Client: The target is a LysR substrate-binding domain-containing protein from Stenotrophomonas, with this sequence: MQRDELAILHLLPEELGGTCAAENRVFVPPWVAAQKRSIDLLTVLPMMRAGKLNRYSAVPVFRGSSFVPAEIAIHAQDPAGFATTIDIW

My starting minibinder is: SLSDEEEIDLLMEKIEKTRKKARKKFAENGFIPEDEAPPSSSKNNNSFFSVLRKLGKGDLKKVIKELKKILKLMEKALKKLDKIIKRLKKKKKQ

Predicted structure:
Amino acid sequence: MQRDELAILHLLPEELGGTCAAENRVFVPPWVAAQKRSIDLLTVLPMMRAGKLNRYSAVPVFRGSSFVPAEIAIHAQDPAGFATTIDIW
Amino acid sequence: SLSDEEEIDLLMEKIEKTRKKARKKFAENGFIPEDEAPPSSSKNNNSFFSVLRKLGKGDLKKVIKELKKILKLMEKALKKLDKIIKRLKKKKKQ
């Protein structure tokens, strides 16, 4: 019912081969989707293009029965390391 | 005038304050659950703001642009929710 105010976030960004499959998408507040895009485009992708990162994961953490994740844990590595968490609720 | 680094600091402070308001409003209206407390004070130190601050030296203008976009999205969401709440109150008055 309240999904009209939520945005879709892609866990693996398209630039890294992410698809529109349901398992790659979560519903979040709009500013959270923008935060994720900024991290992926401004930090992760440049480091991958420079060869500093070769692995990427974005894992949603759910609490209770909500379909909106409480946080998204982002990790990228090999040979460098990058980790951040987006707090939603 | 403010330097780019100073502007980023101010934007990050304003975004954090606005994020708390927007999250609370979304929770009050059922878009997300209410969160009673984080698990601990040390849950992570790699917040979005820390990540962007580390990036910033190479492209501060781009960082500023992205922070302004995020803040505008938060403010737009708050305004939209305020309008919805006002309309619902008018319907209840009959």

Where does it sit?

Consultant: On a helical stretch of the target from Pro30 to Thr43, flanked by Glu5, a strand around Thr84 and a loop bearing Trp89. All the structures and outcomes here are computed predictions of binding, with no assay behind them.

Client: Take the swap Ile85Val, in the binder's third helix. Ile85 has no steady contact with the target.

Consultant: That candidate scores level with the start, which remains the working design. Valine makes no steady contact either, so the missing carbon probably matters little.

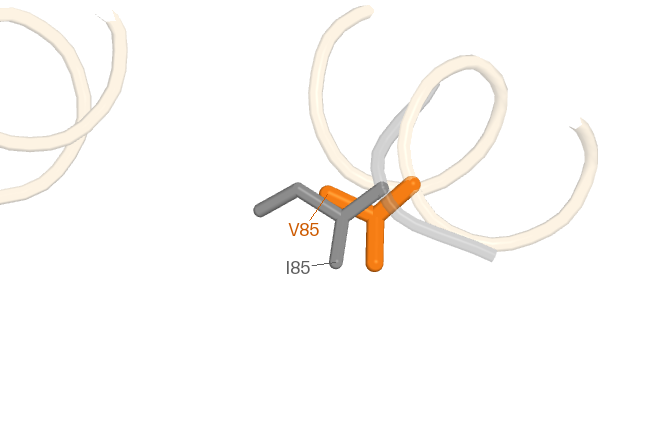
Ile85Val, with no target residue near enough to draw; close-ups show old side chains in gray, new ones in orange and target residues in blue. These views use one predicted model apiece and draw its polar contacts as dashes; the discussion ignores those that don't recur across predictions.

Client: What about Met74Leu? In the same helix, Met74 lies against the target's Trp31.

Consultant: It scores far below the start, and no reliable binding pose emerges. Flexible methionine may fit around the tryptophan ring in a way branched leucine cannot.

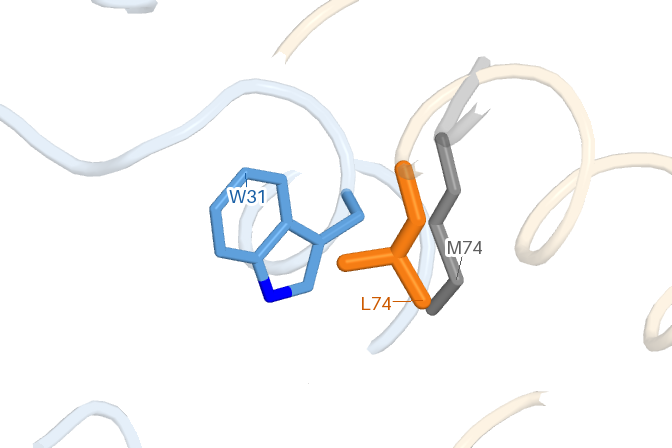
Met74Leu beside the target's Trp31.

Client: And Lys62Leu with Lys80Tyr, also in that helix? Lys62 grazes the target's Leu42, while Lys80 forms a salt bridge with its Glu5.

Consultant: The pair falls far below the start, with no dependable placement. Losing the charge pairing is a plausible cause, but the two swaps can't be separated.

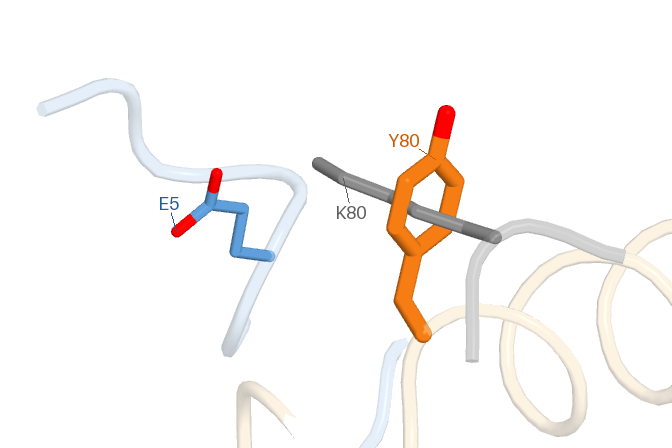
Lys80Tyr near the target's Glu5.

Client: How does Leu73Ile fare? This third-helix leucine only brushes the target's Pro30 and Ala34.

Consultant: It scores above the start and becomes the working design. Isoleucine packs against the target's Pro30 and Trp31, and the binder's Ile84 now reaches Glu5. Branching nearer the backbone seems to put nonpolar bulk where those two rings can meet it.

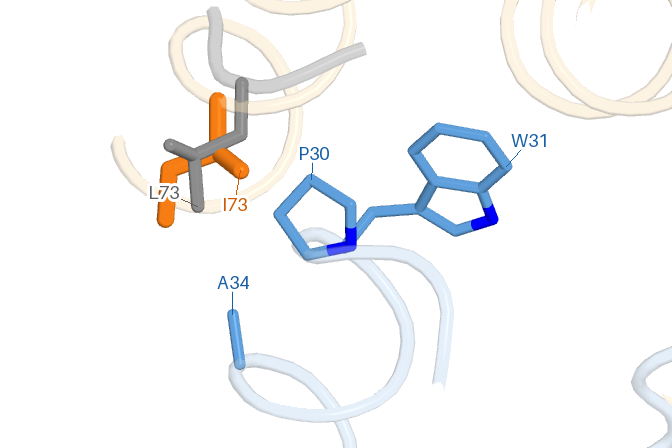
Leu73Ile with the target's Pro30, Trp31 and Ala34.

Client: In the second helix, Leu52 rests on the target's Leu42. What does Leu52Ala do?

Consultant: The candidate drops far below the working design and has no convincing pose. Alanine is probably too short to maintain that hydrophobic contact.

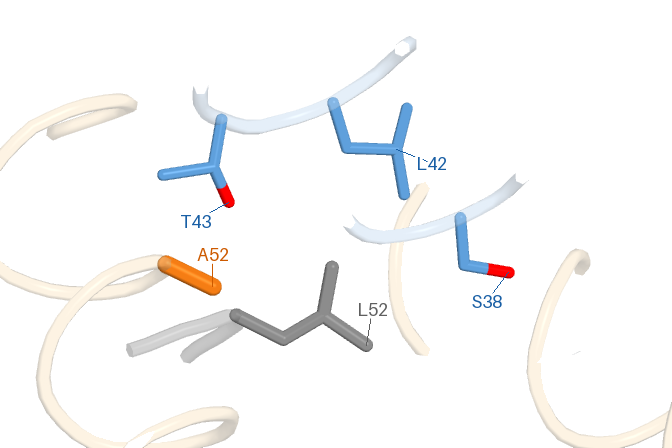
Leu52Ala, laid onto the earlier pose, with the target's Ser38, Leu42 and Thr43.

Client: Suppose Phe31Ile and Glu36Asn go into the binder's loop. Phe31 touches the target's Gln2 and Glu5, and Glu36 its Trp89.

Consultant: Together they score above the working design, and both are carried forward. Ile31 meets the target's Glu5 and Leu6, while Asn36 has no steady partner. The binder's Lys80 gains a hydrogen bond to the target's Asp4 backbone, though Phe26 loses Leu6. Isoleucine may suit that leucine well, but neither swap can be credited alone.

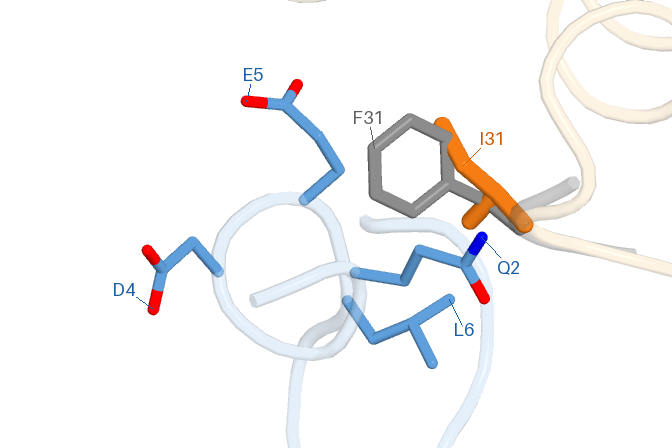
Phe31Ile with the target's Gln2, Asp4, Glu5 and Leu6.

Client: What about Ile84Leu in the third helix, where Ile84 leans on the target's Glu5?

Consultant: It scores about the same, so isoleucine stays. Leucine keeps the contact, suggesting that branching matters little here.

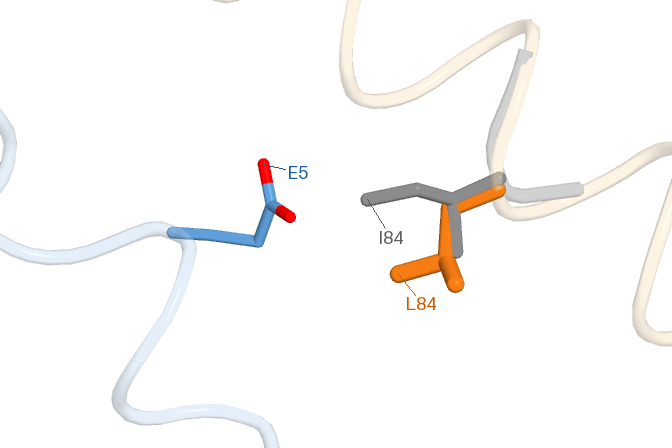
Ile84Leu beside the target's Glu5.

Client: And Arg23Val, in the first helix? Arg23 skims the target's Trp31, Ile88 and Trp89.

Consultant: That one comes in below the working design. Valine does pack against Trp89, so the contacts don't explain the drop.

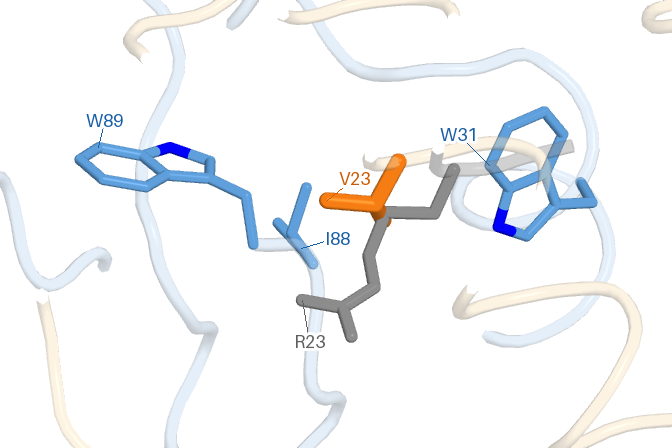
Arg23Val with the target's Trp31, Ile88 and Trp89.

Client: Consider Ile70Gln with Ala77Lys, in the third helix. Ile70 sits against the target's Ala34 and Gln35, and Ala77 against its Trp31.

Consultant: They score far below the working design, leaving the pose uncertain. A long, charged lysine could crowd the tryptophan, although glutamine may share the blame.

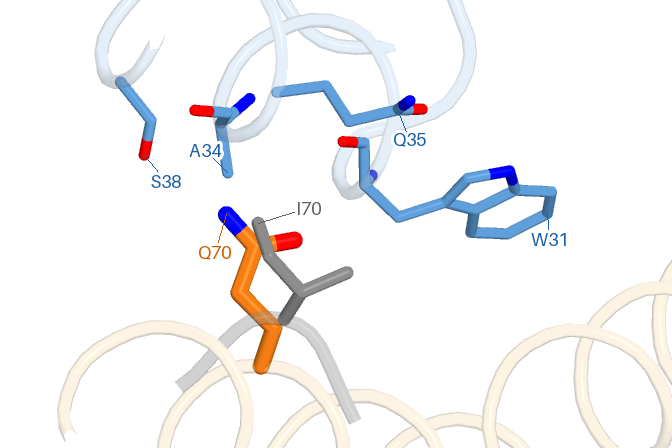
Ile70Gln, laid onto the earlier pose, with the target's Trp31, Ala34, Gln35 and Ser38.

Client: How about Ile31Arg and Pro33Val in the loop? Ile31 contacts the target's Glu5 and Leu6, and Pro33 its Ser66 and Trp89.

Consultant: This candidate lands far below the working design and can't be placed reliably. Arginine might have paired with Glu5, but it replaces a nonpolar partner for Leu6, and removing proline may loosen the loop. Either could be responsible.

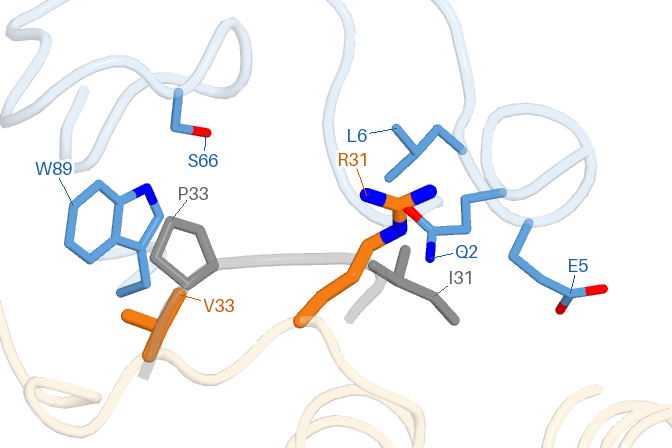
Ile31Arg and Pro33Val, laid onto the earlier pose, with the target's Gln2, Glu5, Leu6, Ser66 and Trp89.

Client: What happens with Ala77Trp alone, where alanine touches the target's Trp31?

Consultant: It scores far below the working design, and the binder shifts. The new tryptophan packs on the target's Pro29, Pro30 and Trp31 and hydrogen-bonds to the Glu5 backbone. Contacts also form along the target's strand, but the binder's Ala22 loses Trp31, and Phe26 loses Glu5 and Pro29. The bulk apparently displaces the first helix, consistent with position 77 needing a small residue.

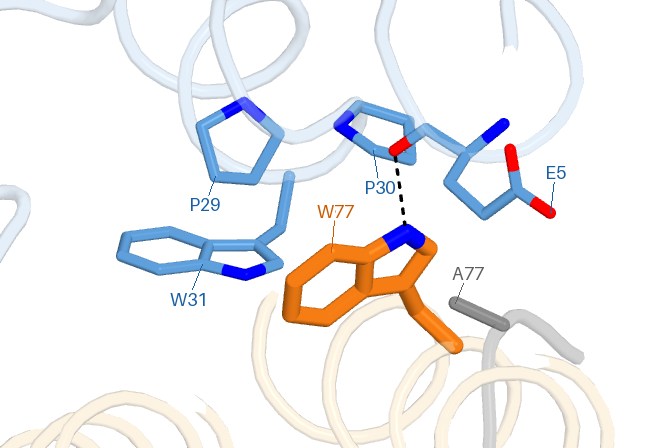
Ala77Trp with the target's Glu5, Pro29, Pro30 and Trp31.

Client: Take Phe48Leu with Val51Asn, in the second helix. Phe48 meets the target's Gln35 and Ser38, and Val51 its Thr43, Phe82 and Thr84.

Consultant: The score hardly moves, and neither is kept. Leu48 retains only Gln35 and Asn51 only Phe82, so this patch seems fairly forgiving.

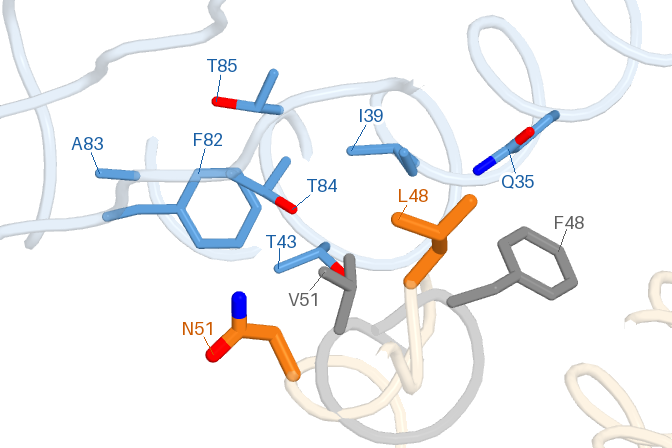
Phe48Leu and Val51Asn with target residues including Gln35, Thr43, Phe82 and Thr84.

Client: And Phe48Tyr, at that same contact with the target's Gln35 and Ser38?

Consultant: It scores on a par with the working design, so phenylalanine remains. Tyrosine lies against Gln35 and Ile39, and its hydroxyl brings no evident benefit.

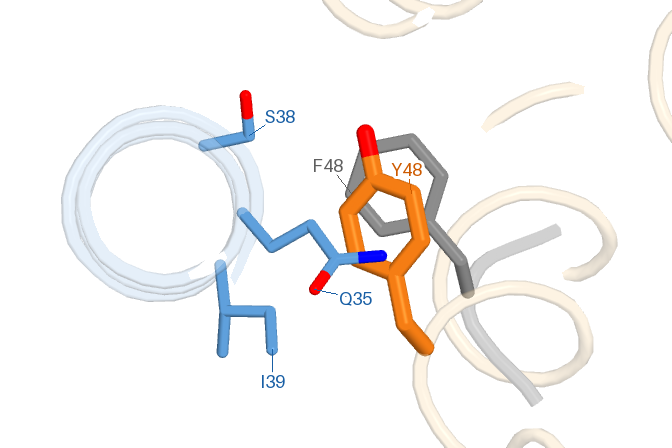
Phe48Tyr with the target's Gln35, Ser38 and Ile39.

Client: What about Ile70Asn, where isoleucine rests against the target's Ala34 and Gln35?

Consultant: It scores above the working design and takes its place. Asparagine still packs on Gln35 and hydrogen-bonds both to it and to the target's Trp31 backbone. The binder's Ser47 also engages the target's Thr84 and Thr85, and Leu81 reaches Glu5. A short amide seems to satisfy polar groups that isoleucine could only cover. The earlier glutamine may have been too long, or been undone by the accompanying lysine.

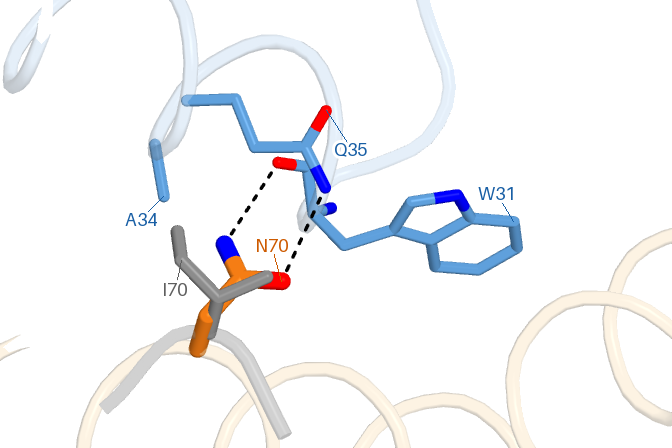
Ile70Asn with the target's Trp31, Ala34 and Gln35.

Client: Consider Val51Ser with Gly56Phe, in the second helix. Val51 now touches the target's Ile39, and Gly56 has no steady contact.

Consultant: The pair scores below the working design. Phe56 packs on the target's Leu42 and Thr43, but Ser51 only grazes Thr84. The binder's Ser47 loses Thr84, and Leu81 loses Glu5. Those losses may outweigh the new packing, though neither swap is isolated.

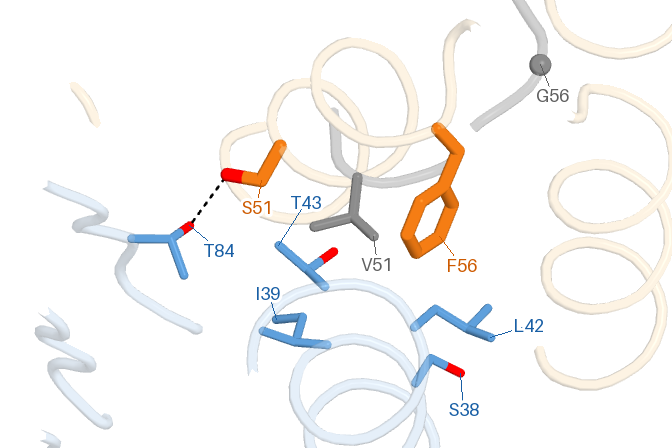
Val51Ser and Gly56Phe with the target's Ser38, Ile39, Leu42, Thr43 and Thr84.

Client: How does Pro39Ser do? That loop proline has no lasting hold on the target.

Consultant: The score is essentially unchanged, and proline stays. Serine finds no partner either, so this position appears to contribute little.

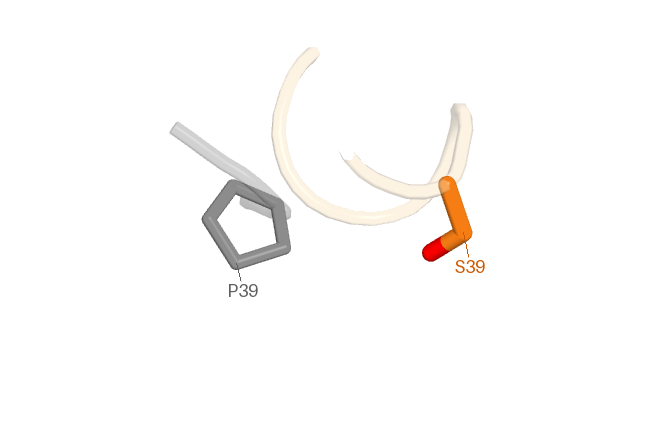
Pro39Ser, with the old binder laid onto the new pose and no target residue near enough to draw.

Client: And Ser42Gly, in the second helix, where serine also lacks a steady contact?

Consultant: It roughly ties with the working design and isn't adopted. Glycine likewise stays off the interface, which probably explains the tie.

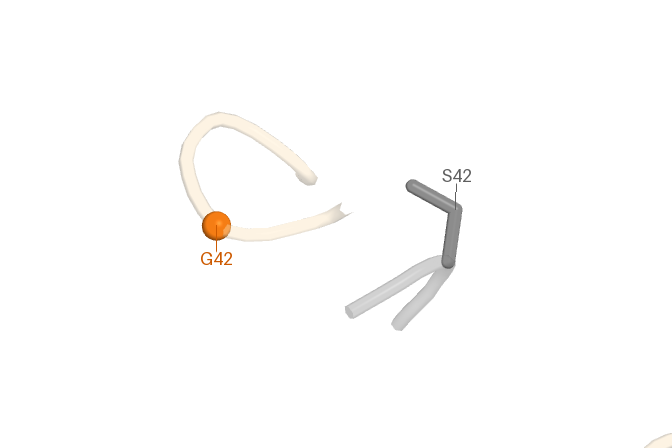
Ser42Gly, with the old binder laid onto the new pose and no target residue near enough to draw.

Client: Which design is best overall?

Consultant: The one carrying Phe31Ile, Glu36Asn, Ile70Asn and Leu73Ile. It scores far above the start, with a confidently predicted interface. Its sequence is: SLSDEEEIDLLMEKIEKTRKKARKKFAENGIIPEDNAPPSSSKNNNSFFSVLRKLGKGDLKKVIKELKKNLKIMEKALKKLDKIIKRLKKKKKQ

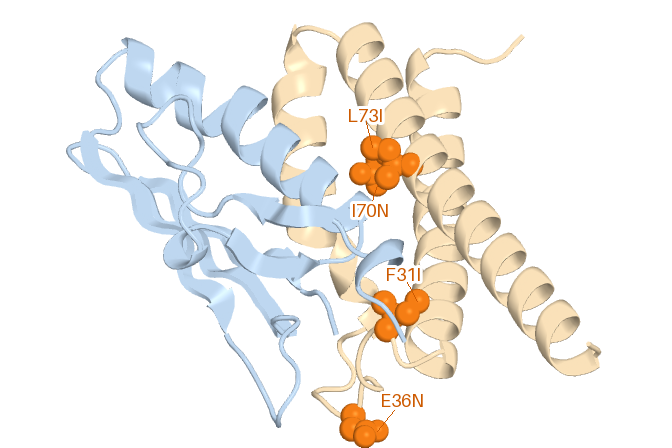
The final complex, with the target pale blue, the binder pale orange and side chains that differ from the start as orange spheres.

Client: So what does this target want from a binder?

Consultant: The predictions favor a close nonpolar fit around the target's Pro30 and Trp31, supplied by the binder's Ala22, Phe26, Ile73, Met74 and Ala77. Shape matters there: isoleucine at 73, flexible methionine at 74 and something small at 77. Beside that patch, they favor a short amide at binder position 70, hydrogen-bonding to the target's Gln35 and Trp31 backbone.

Toward the edges, the favored design keeps leucines at 52 and 55 near the target's Leu42, Ile31 against its Leu6, Lys80 by its Asp4 and Glu5, and Arg23, Ile32 and Pro33 against its Trp89. Evidence for 31, 33 and 80 comes only from paired swaps. Binder positions 39, 42, 48, 84 and 85 tolerate the swaps tried.

The predictions argue against bulk at 77, leucine at 74, alanine at 52 and valine at 23, and against adding a contact at the cost of those already in place.